Engineer: How does a nanobody cover exposed leucines, a valine and a tyrosine while accommodating the charged side chains around them? That is the problem posed by this largely helical site on a bacterial HEAT repeat domain-containing protein.

The target sequence is: MGPFRETWTKAEVEAVIARGDPAELLYVPLVVSLDPPGRVWAEQICLRLAGHPSPDVRGNALLGLGHLARIFRSLHRRRVQPAIEAGLQDRDPGVRGHASSAAEDVAWYLGWVLAGREHTRGRPVCPR

The starting nanobody is: EVQLQASGGGLVQAGGSLRLSCAASRSISSLFLIGWYRQAPGKQRELVASIFDNGIKIYPDSVKGRFAISRDNAENTVYLQMNSLKPEDTAVYYCNTIDGSRNEFWGQGTQVTVSS

The predicted pose of the binder on its target:
């Protein structure tokens, strides 16, 4: 049974992070990025988790940053771009996949040019 | 690879209901996250509902209380029940998934048109 039964609050998110269980934490970046209460808070949650030792947690955090790019059309580039670029070089192939999706989102919605995605520079053909 | 097929769109009067279906080419119990998105002409695509493998459901405020996402493992299908429809719900609706290997897949869209 995961956290966030029917609804969620910022306090519940902080409690899940404080407990530190990766089996609960992997949901956090997507919960906060799919229905964000605001850009700055949701971005900071994703950035806090983007370096997590669990590839499920950090990969979902990178994917969440892509969601926020689509929703808000603005992110803190100085913090977010290095996190995505590090994910593109991650040892875990799932993290690299999520980082690639986030990189496509920030390129498409924000116009960023990122290191490490030269082979993925084409715009996606599927709906976004 | 997962193939998704959205269906159930159509023309409906304001206040009416529709139920959309998203059929998957593999067991939906193996999919981490399934979501419904919509895109109206001239607007960006937006989430309308998501369901996680553990039953967590996410709804943005614009549809909360009117839309409900559910799954039927026996039919290998995720549903979006849309009630109290408004003209501003008019859009092409898409489903997507993130599978257990963190790969993202999108289905073809189904048109929903709500007349006043």
């Amino acid at each position: 049974m995961g956290p966030f039964r029917e609804t969620w609050t910022k306090a519940e998110v902080e409690a899940v992070i404080a407990r530190g269980d990766p089996a609960e934490l992997l949901y956090v970046p997507l919960v906060v990025s799919l229905d964000p209460p605001g850009r700055v808070w949701a971005e900071q949650i994703c950035l806090r988790l983007a370096g997590h030792p669990s590839p499920d947690v950090r990969g979902n955090a990178l994917l969440g940053l892509g969601h926020l790019a689509r929703i808000f059309r603005s992110l803190h580039r100085r913090r977010v771009q290095p996190a995505i670029e590090a994910g593109l070089q991650d040892r875990d192939p799932g993290v690299r996949g999520h980082a690639s999706s986030a990189a496509e989102d920030v390129a498409w919605y924000l116009g960023w040019v990122l290191a490490g995605r030269e082979h993925t520079r084409g715009r996606p053909v599927c709906p976004r | 690879e997962v193939q998704l097929q959205a269906s159930g769109g159509g023309l409906v009067q304001a206040g009416g209901s529709l139920r959309l279906s998203c059929a998957a080419s593999r067991s939906i119990s193996s999919l981490f996250l399934i979501g419904w998105y919509r895109q109206a002409p001239g607007k960006q695509r937006e989430l309308v509902a998501s369901i996680f493998d553990n039953g967590i459901k996410i709804y943005p405020d614009s549809v909360k209380g009117r839309f409900a996402i559910s799954r039927d493992n026996a039919e290998n299908t995720v549903y979006l029940q849309m009630n109290s429809l408004k003209p501003e719900d008019t859009a092409v609706y898409y489903c997507n998934t993130i599978d257990g290997s963190r790969n993202e897949f999108w289905g073809q869209g189904t048109q929903v048109t709500v007349s006043s």

Analyst: All structures and binding effects here come from computed models, not measurements. Numbering is sequential along each chain, with no antibody scheme. Initially, binder Phe32 and Phe52 cover the patch around target Tyr27 and Leu30, while CDR3 and the framework add polar contacts.

Engineer: Is binding lost with binder asparagine 54 to glycine, in CDR2?

Analyst: Yes, predicted binding declines sharply. Asn54 rests against target Tyr27, whereas glycine only grazes target Met1, Gly2 and Phe4. Binder Ile56 also leaves Tyr27, so the asparagine may support its neighbours' placement.

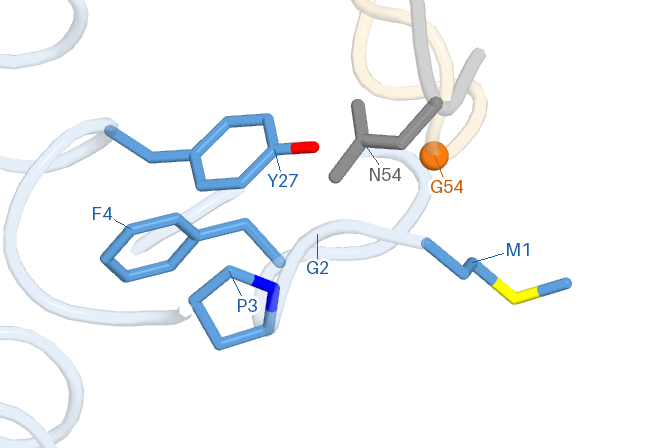
Asparagine 54 to glycine near target Phe4 and Tyr27, with the old side chain gray, the new orange and target residues blue. Dashes in these pictures mark polar contacts in a single prediction; the discussion ignores those that don't recur across predictions.

Engineer: How does asparagine 54 to threonine, with lysine 57 to isoleucine, stack up against the working design?

Analyst: Far behind it in predicted binding. Asn54 meets target Tyr27 and Lys57 brushes target Glu6, but the variant has no reliable placement, and neither change can be singled out.

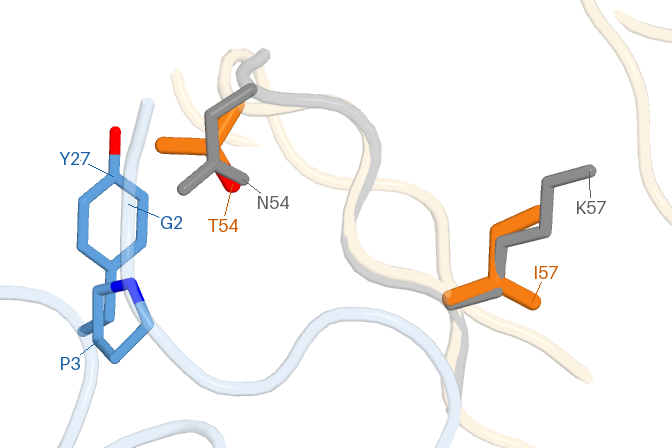
Asparagine 54 to threonine and lysine 57 to isoleucine, overlaid on the earlier pose near target Pro3 and Tyr27.

Engineer: Does asparagine 54 to isoleucine, with tyrosine 59 to asparagine, sacrifice binding strength?

Analyst: Yes, much of the predicted strength goes, and the docking becomes uncertain. Binder Tyr59 only skims target Asp35 beforehand. A branched, nonpolar residue may suit position 54 poorly, though the pairing obscures that.

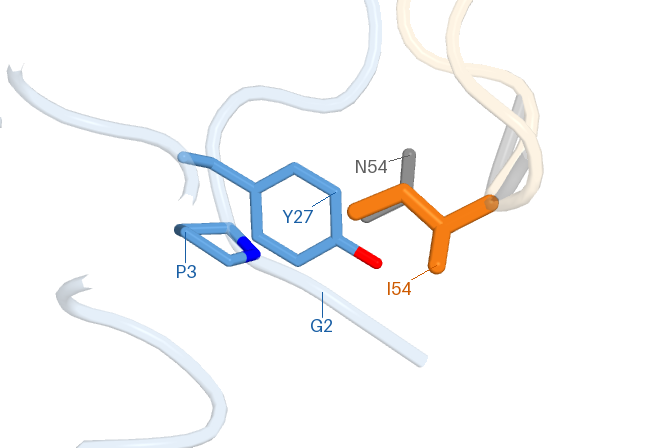
Asparagine 54 to isoleucine, overlaid on the earlier pose near target Pro3 and Tyr27.

Engineer: Would phenylalanine 32 to aspartate, in CDR1, leave the nanobody binding any differently?

Analyst: Yes, far more weakly in the prediction, with no trustworthy pose. Phe32 lies against target Leu26, Tyr27 and Leu30. Aspartate probably fails to replace that nonpolar cover, and burying its charge would be costly.

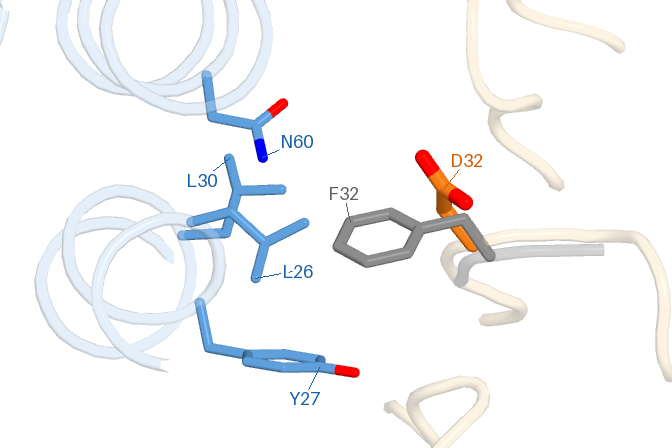
Phenylalanine 32 to aspartate, overlaid on the earlier pose near target Leu26, Tyr27 and Leu30.

Engineer: Is binding lost with phenylalanine 32 to asparagine plus tyrosine 59 to asparagine?

Analyst: Yes, predicted binding falls steeply, again without a dependable pose. A neutral replacement also removes the ring from the target's leucines, suggesting that charge is not the whole problem, although the second change may contribute.

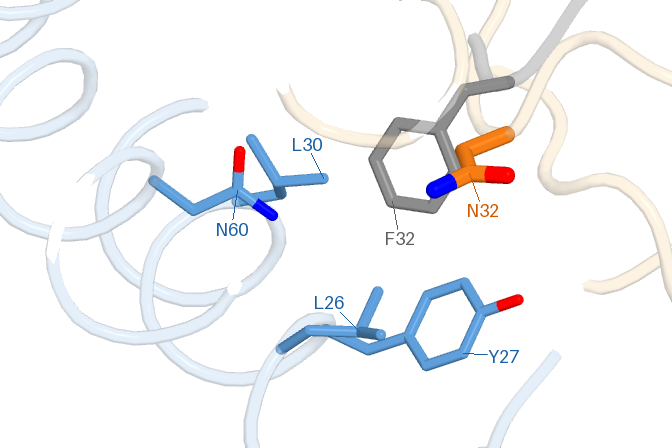
Phenylalanine 32 to asparagine near target Leu26, Tyr27 and Leu30.

Engineer: How does serine 50 to threonine, with phenylalanine 52 to tryptophan, compare?

Analyst: It is predicted to trail far behind, with no settled position. In CDR2, Ser50 just reaches target Leu34, while Phe52 spans target Tyr27, Leu30, Val31 and Leu34. Tryptophan may be too bulky there, but it is not tested alone.

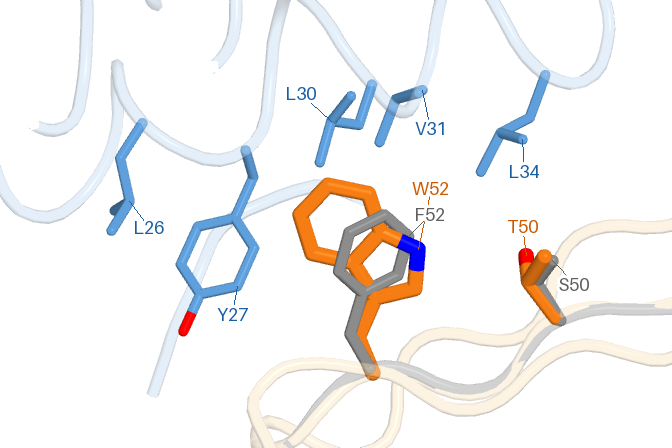
Phenylalanine 52 to tryptophan and serine 50 to threonine, overlaid on the earlier pose near target Tyr27, Leu30, Val31 and Leu34.

Engineer: Does serine 50 to threonine, with tyrosine 59 to glutamine, sacrifice strength?

Analyst: No, predicted strength improves, and both changes enter the working design. The new residues graze target Leu34 and Asp35 respectively, like the old ones, so contacts don't explain the gain. Thr50 being tolerated here points to tryptophan as the previous variant's problem.

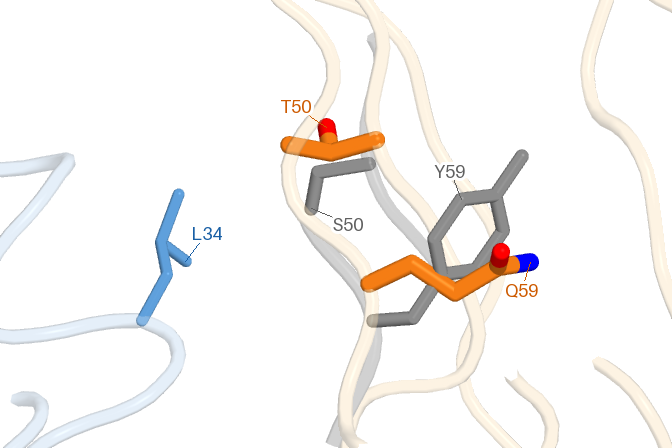
Tyrosine 59 to glutamine and serine 50 to threonine, with target Leu34.

Engineer: Would glycine 55 to lysine, with asparagine 103 to aspartate, make any difference?

Analyst: Yes, modelled binding is much weaker and the placement unreliable. Neither original residue steadily touches the target. Glycine may permit a CDR2 turn that lysine strains, or the new charges may be responsible.

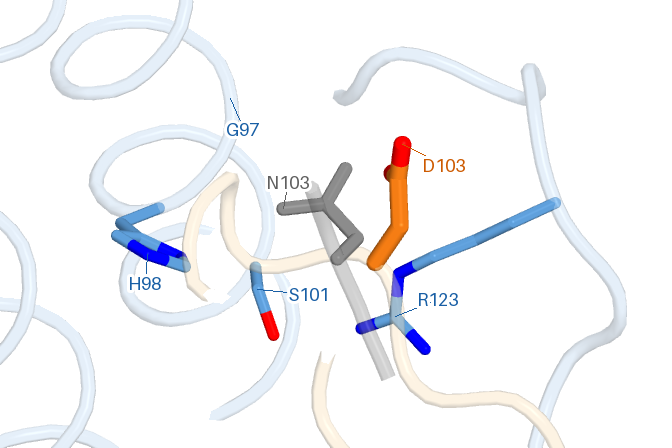
Asparagine 103 to aspartate, overlaid on the earlier pose near target His98, Ser101 and Arg123.

Engineer: Is binding lost with glycine 55 to tryptophan plus arginine 102 to histidine?

Analyst: Yes, it is predicted to drop heavily, with no convincing pose. Arg102, in CDR3, only brushes target His98 in the working design. Losing Gly55 is common to this variant and the previous one, which suggests a backbone role without proving it.

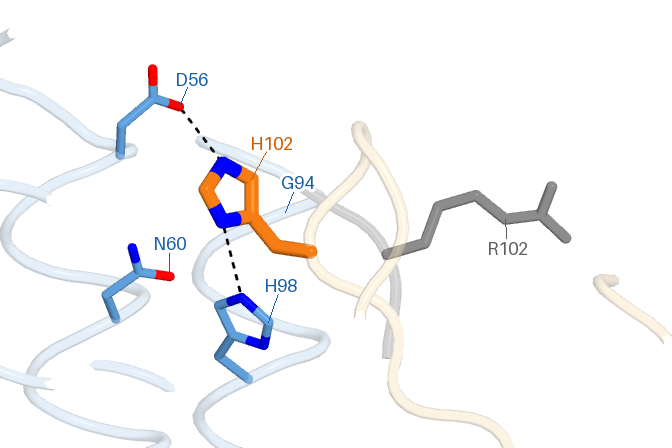
Arginine 102 to histidine near target Asp56, Asn60 and His98.

Engineer: How does asparagine 54 to threonine stack up on its own?

Analyst: Far behind the working design, by prediction. Threonine still meets target Tyr27, but the nanobody shifts. Binder Ile56 loses Tyr27, and binder Arg45 loses its backbone hydrogen bond to target Arg70. Touching the tyrosine is apparently not enough, and asparagine's particular shape may matter.

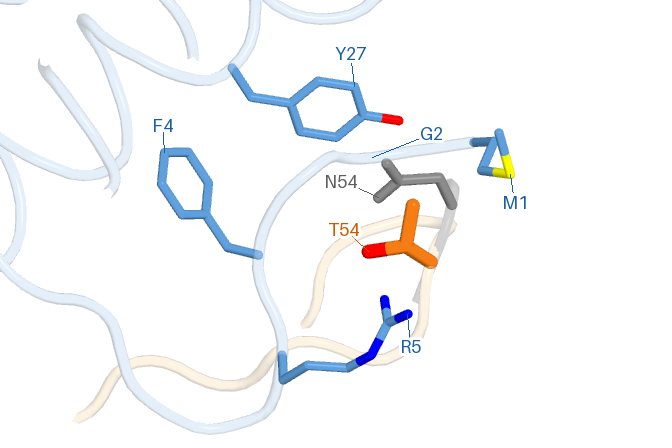
Asparagine 54 to threonine near target Phe4, Arg5 and Tyr27.

Engineer: Does threonine 50 to isoleucine, with arginine 102 to tyrosine, sacrifice strength?

Analyst: Yes, predicted strength falls. Ile50 presses more fully on target Leu34, Tyr102 packs against target Leu63 and His98, and binder Glu104 gains a salt bridge to target Arg70. However, binder Leu47 and Phe52 lose Leu34, so isoleucine may be crowding out useful neighbours.

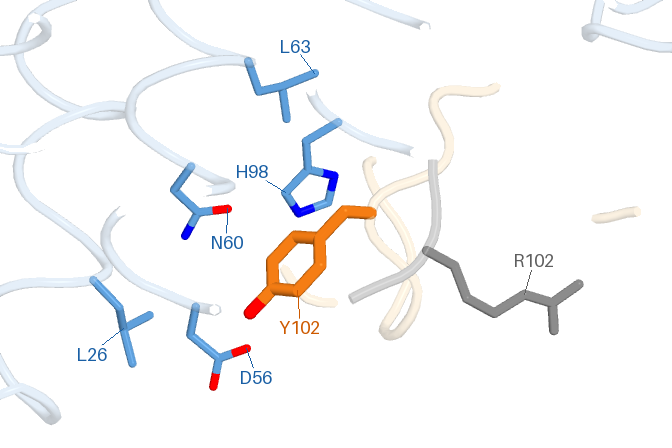
Arginine 102 to tyrosine near target Asp56, Leu63 and His98.

Engineer: Would glycine 100 to lysine, in CDR3, alter binding?

Analyst: No, predicted binding is essentially the same. Neither residue makes lasting contact with the target, which probably explains the tolerance. The working design keeps glycine.

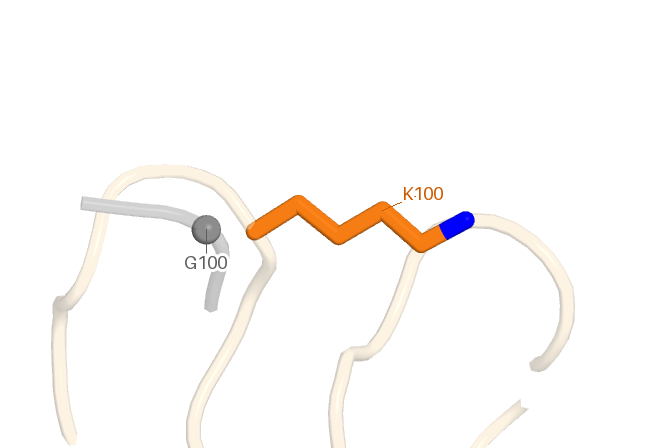
Glycine 100 to lysine, with no target residue close enough to draw.

Engineer: Is binding lost with isoleucine 56 to leucine, in CDR2?

Analyst: No, the prediction shows a gain, and Leu56 is carried forward. It keeps target Phe4 but gives up Tyr27. Meanwhile, binder Gln39 gains a hydrogen bond to the backbone of target Arg128, binder Gln44 meets target Tyr109, and binder Ile58 meets target Leu34. Moving the side chain's branch may let the whole nanobody seat better.

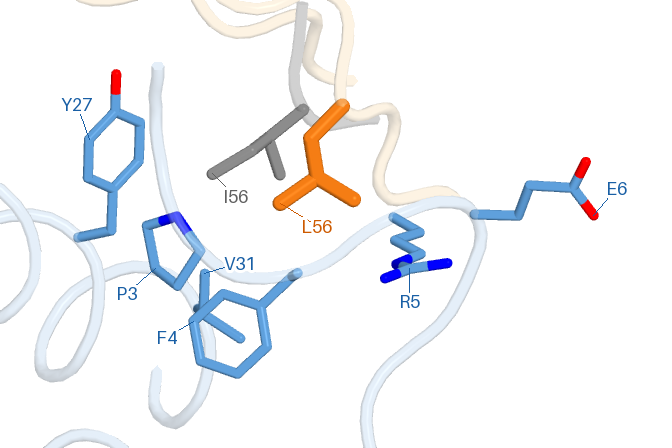
Isoleucine 56 to leucine near target Phe4, Glu6 and Tyr27.

Engineer: How does phenylalanine 32 to tyrosine, with aspartate 53 to asparagine, fare against the working design?

Analyst: Far behind in predicted binding, with no credible pose. Tyrosine brings a hydroxyl toward the target's leucine patch, while asparagine could weaken the hydrogen bond from binder Asp53 to target Tyr27. Either might be responsible.

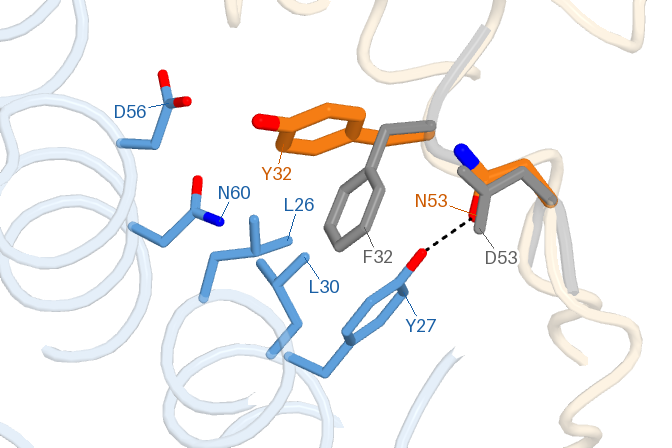
Phenylalanine 32 to tyrosine and aspartate 53 to asparagine near target Leu26, Tyr27 and Leu30.

Engineer: Does phenylalanine 52 to methionine sacrifice strength?

Analyst: Yes, a great deal of predicted strength. Methionine retains target Tyr27 but loses Leu30 and Leu34, and binder Thr50 also slips off Leu34. A flexible chain seems unable to span the patch as the flat ring does.

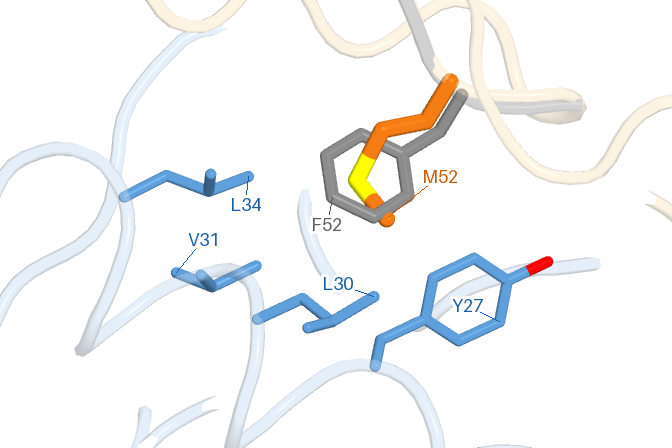
Phenylalanine 52 to methionine near target Tyr27, Leu30, Val31 and Leu34.

Engineer: Would leucine 31 to phenylalanine, with threonine 50 back to serine, change binding?

Analyst: Yes, it is predicted to be stronger, and both changes are kept. Position 31, in CDR1, has no steady target contact either way, and serine touches target Leu34 more lightly than threonine. Binder Leu33 now packs against target Leu30 and Leu34, and binder Arg45 against target Arg128. The benefit looks indirect and cannot be assigned to either change.

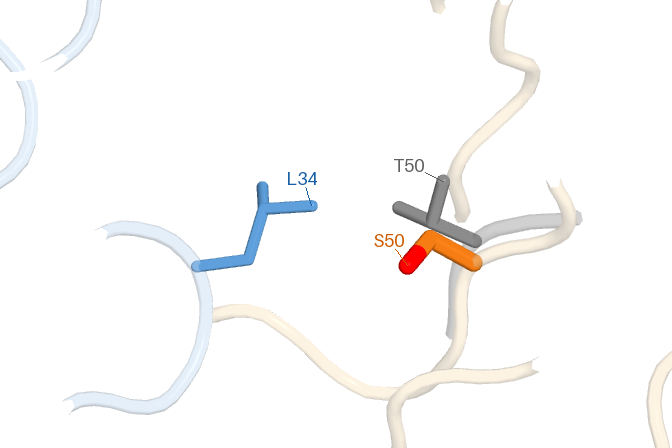
Threonine 50 to serine beside target Leu34.

Engineer: Which design comes out best overall?

Analyst: That last variant, with Phe31, Leu56 and Gln59. Its predicted binding is far better than the start's, and its interface is modelled with confidence.

Its sequence is: EVQLQASGGGLVQAGGSLRLSCAASRSISSFFLIGWYRQAPGKQRELVASIFDNGLKIQPDSVKGRFAISRDNAENTVYLQMNSLKPEDTAVYYCNTIDGSRNEFWGQGTQVTVSS

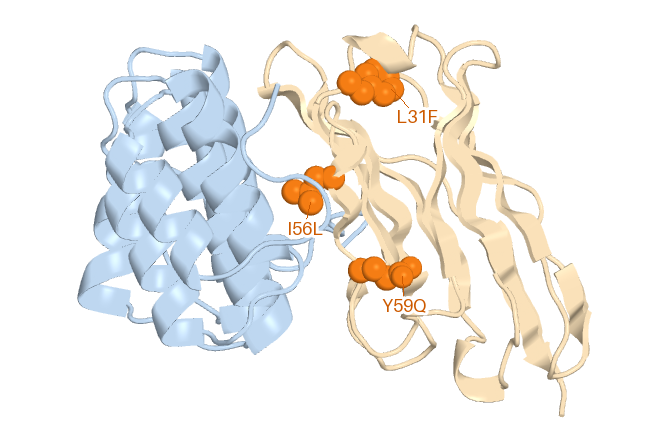
The final complex, with the target pale blue, the binder pale orange and side chains differing from the start as orange spheres.

Engineer: What does this target want from a binder?

Analyst: The predictions favor phenylalanine at binder positions 32 and 52, with Leu33, Leu47 and Ile58 completing the nonpolar cover over target Leu26, Tyr27, Leu30, Val31 and Leu34. They favor Asp53 and Asn54 beside target Tyr27, Leu56 against target Phe4, a small residue at 50 and probably glycine at 55.

Around that core, binder Arg102 pairs with target Asp56 in the final model, while framework Gln39, Gln44 and Arg45 hydrogen-bond to target Arg128, Arg73, Arg70 and Pro127. The predictions argue against polar residues at 32, a flexible or bulkier residue at 52, replacing Asn54, and adding bulk that displaces neighbours from target Leu34.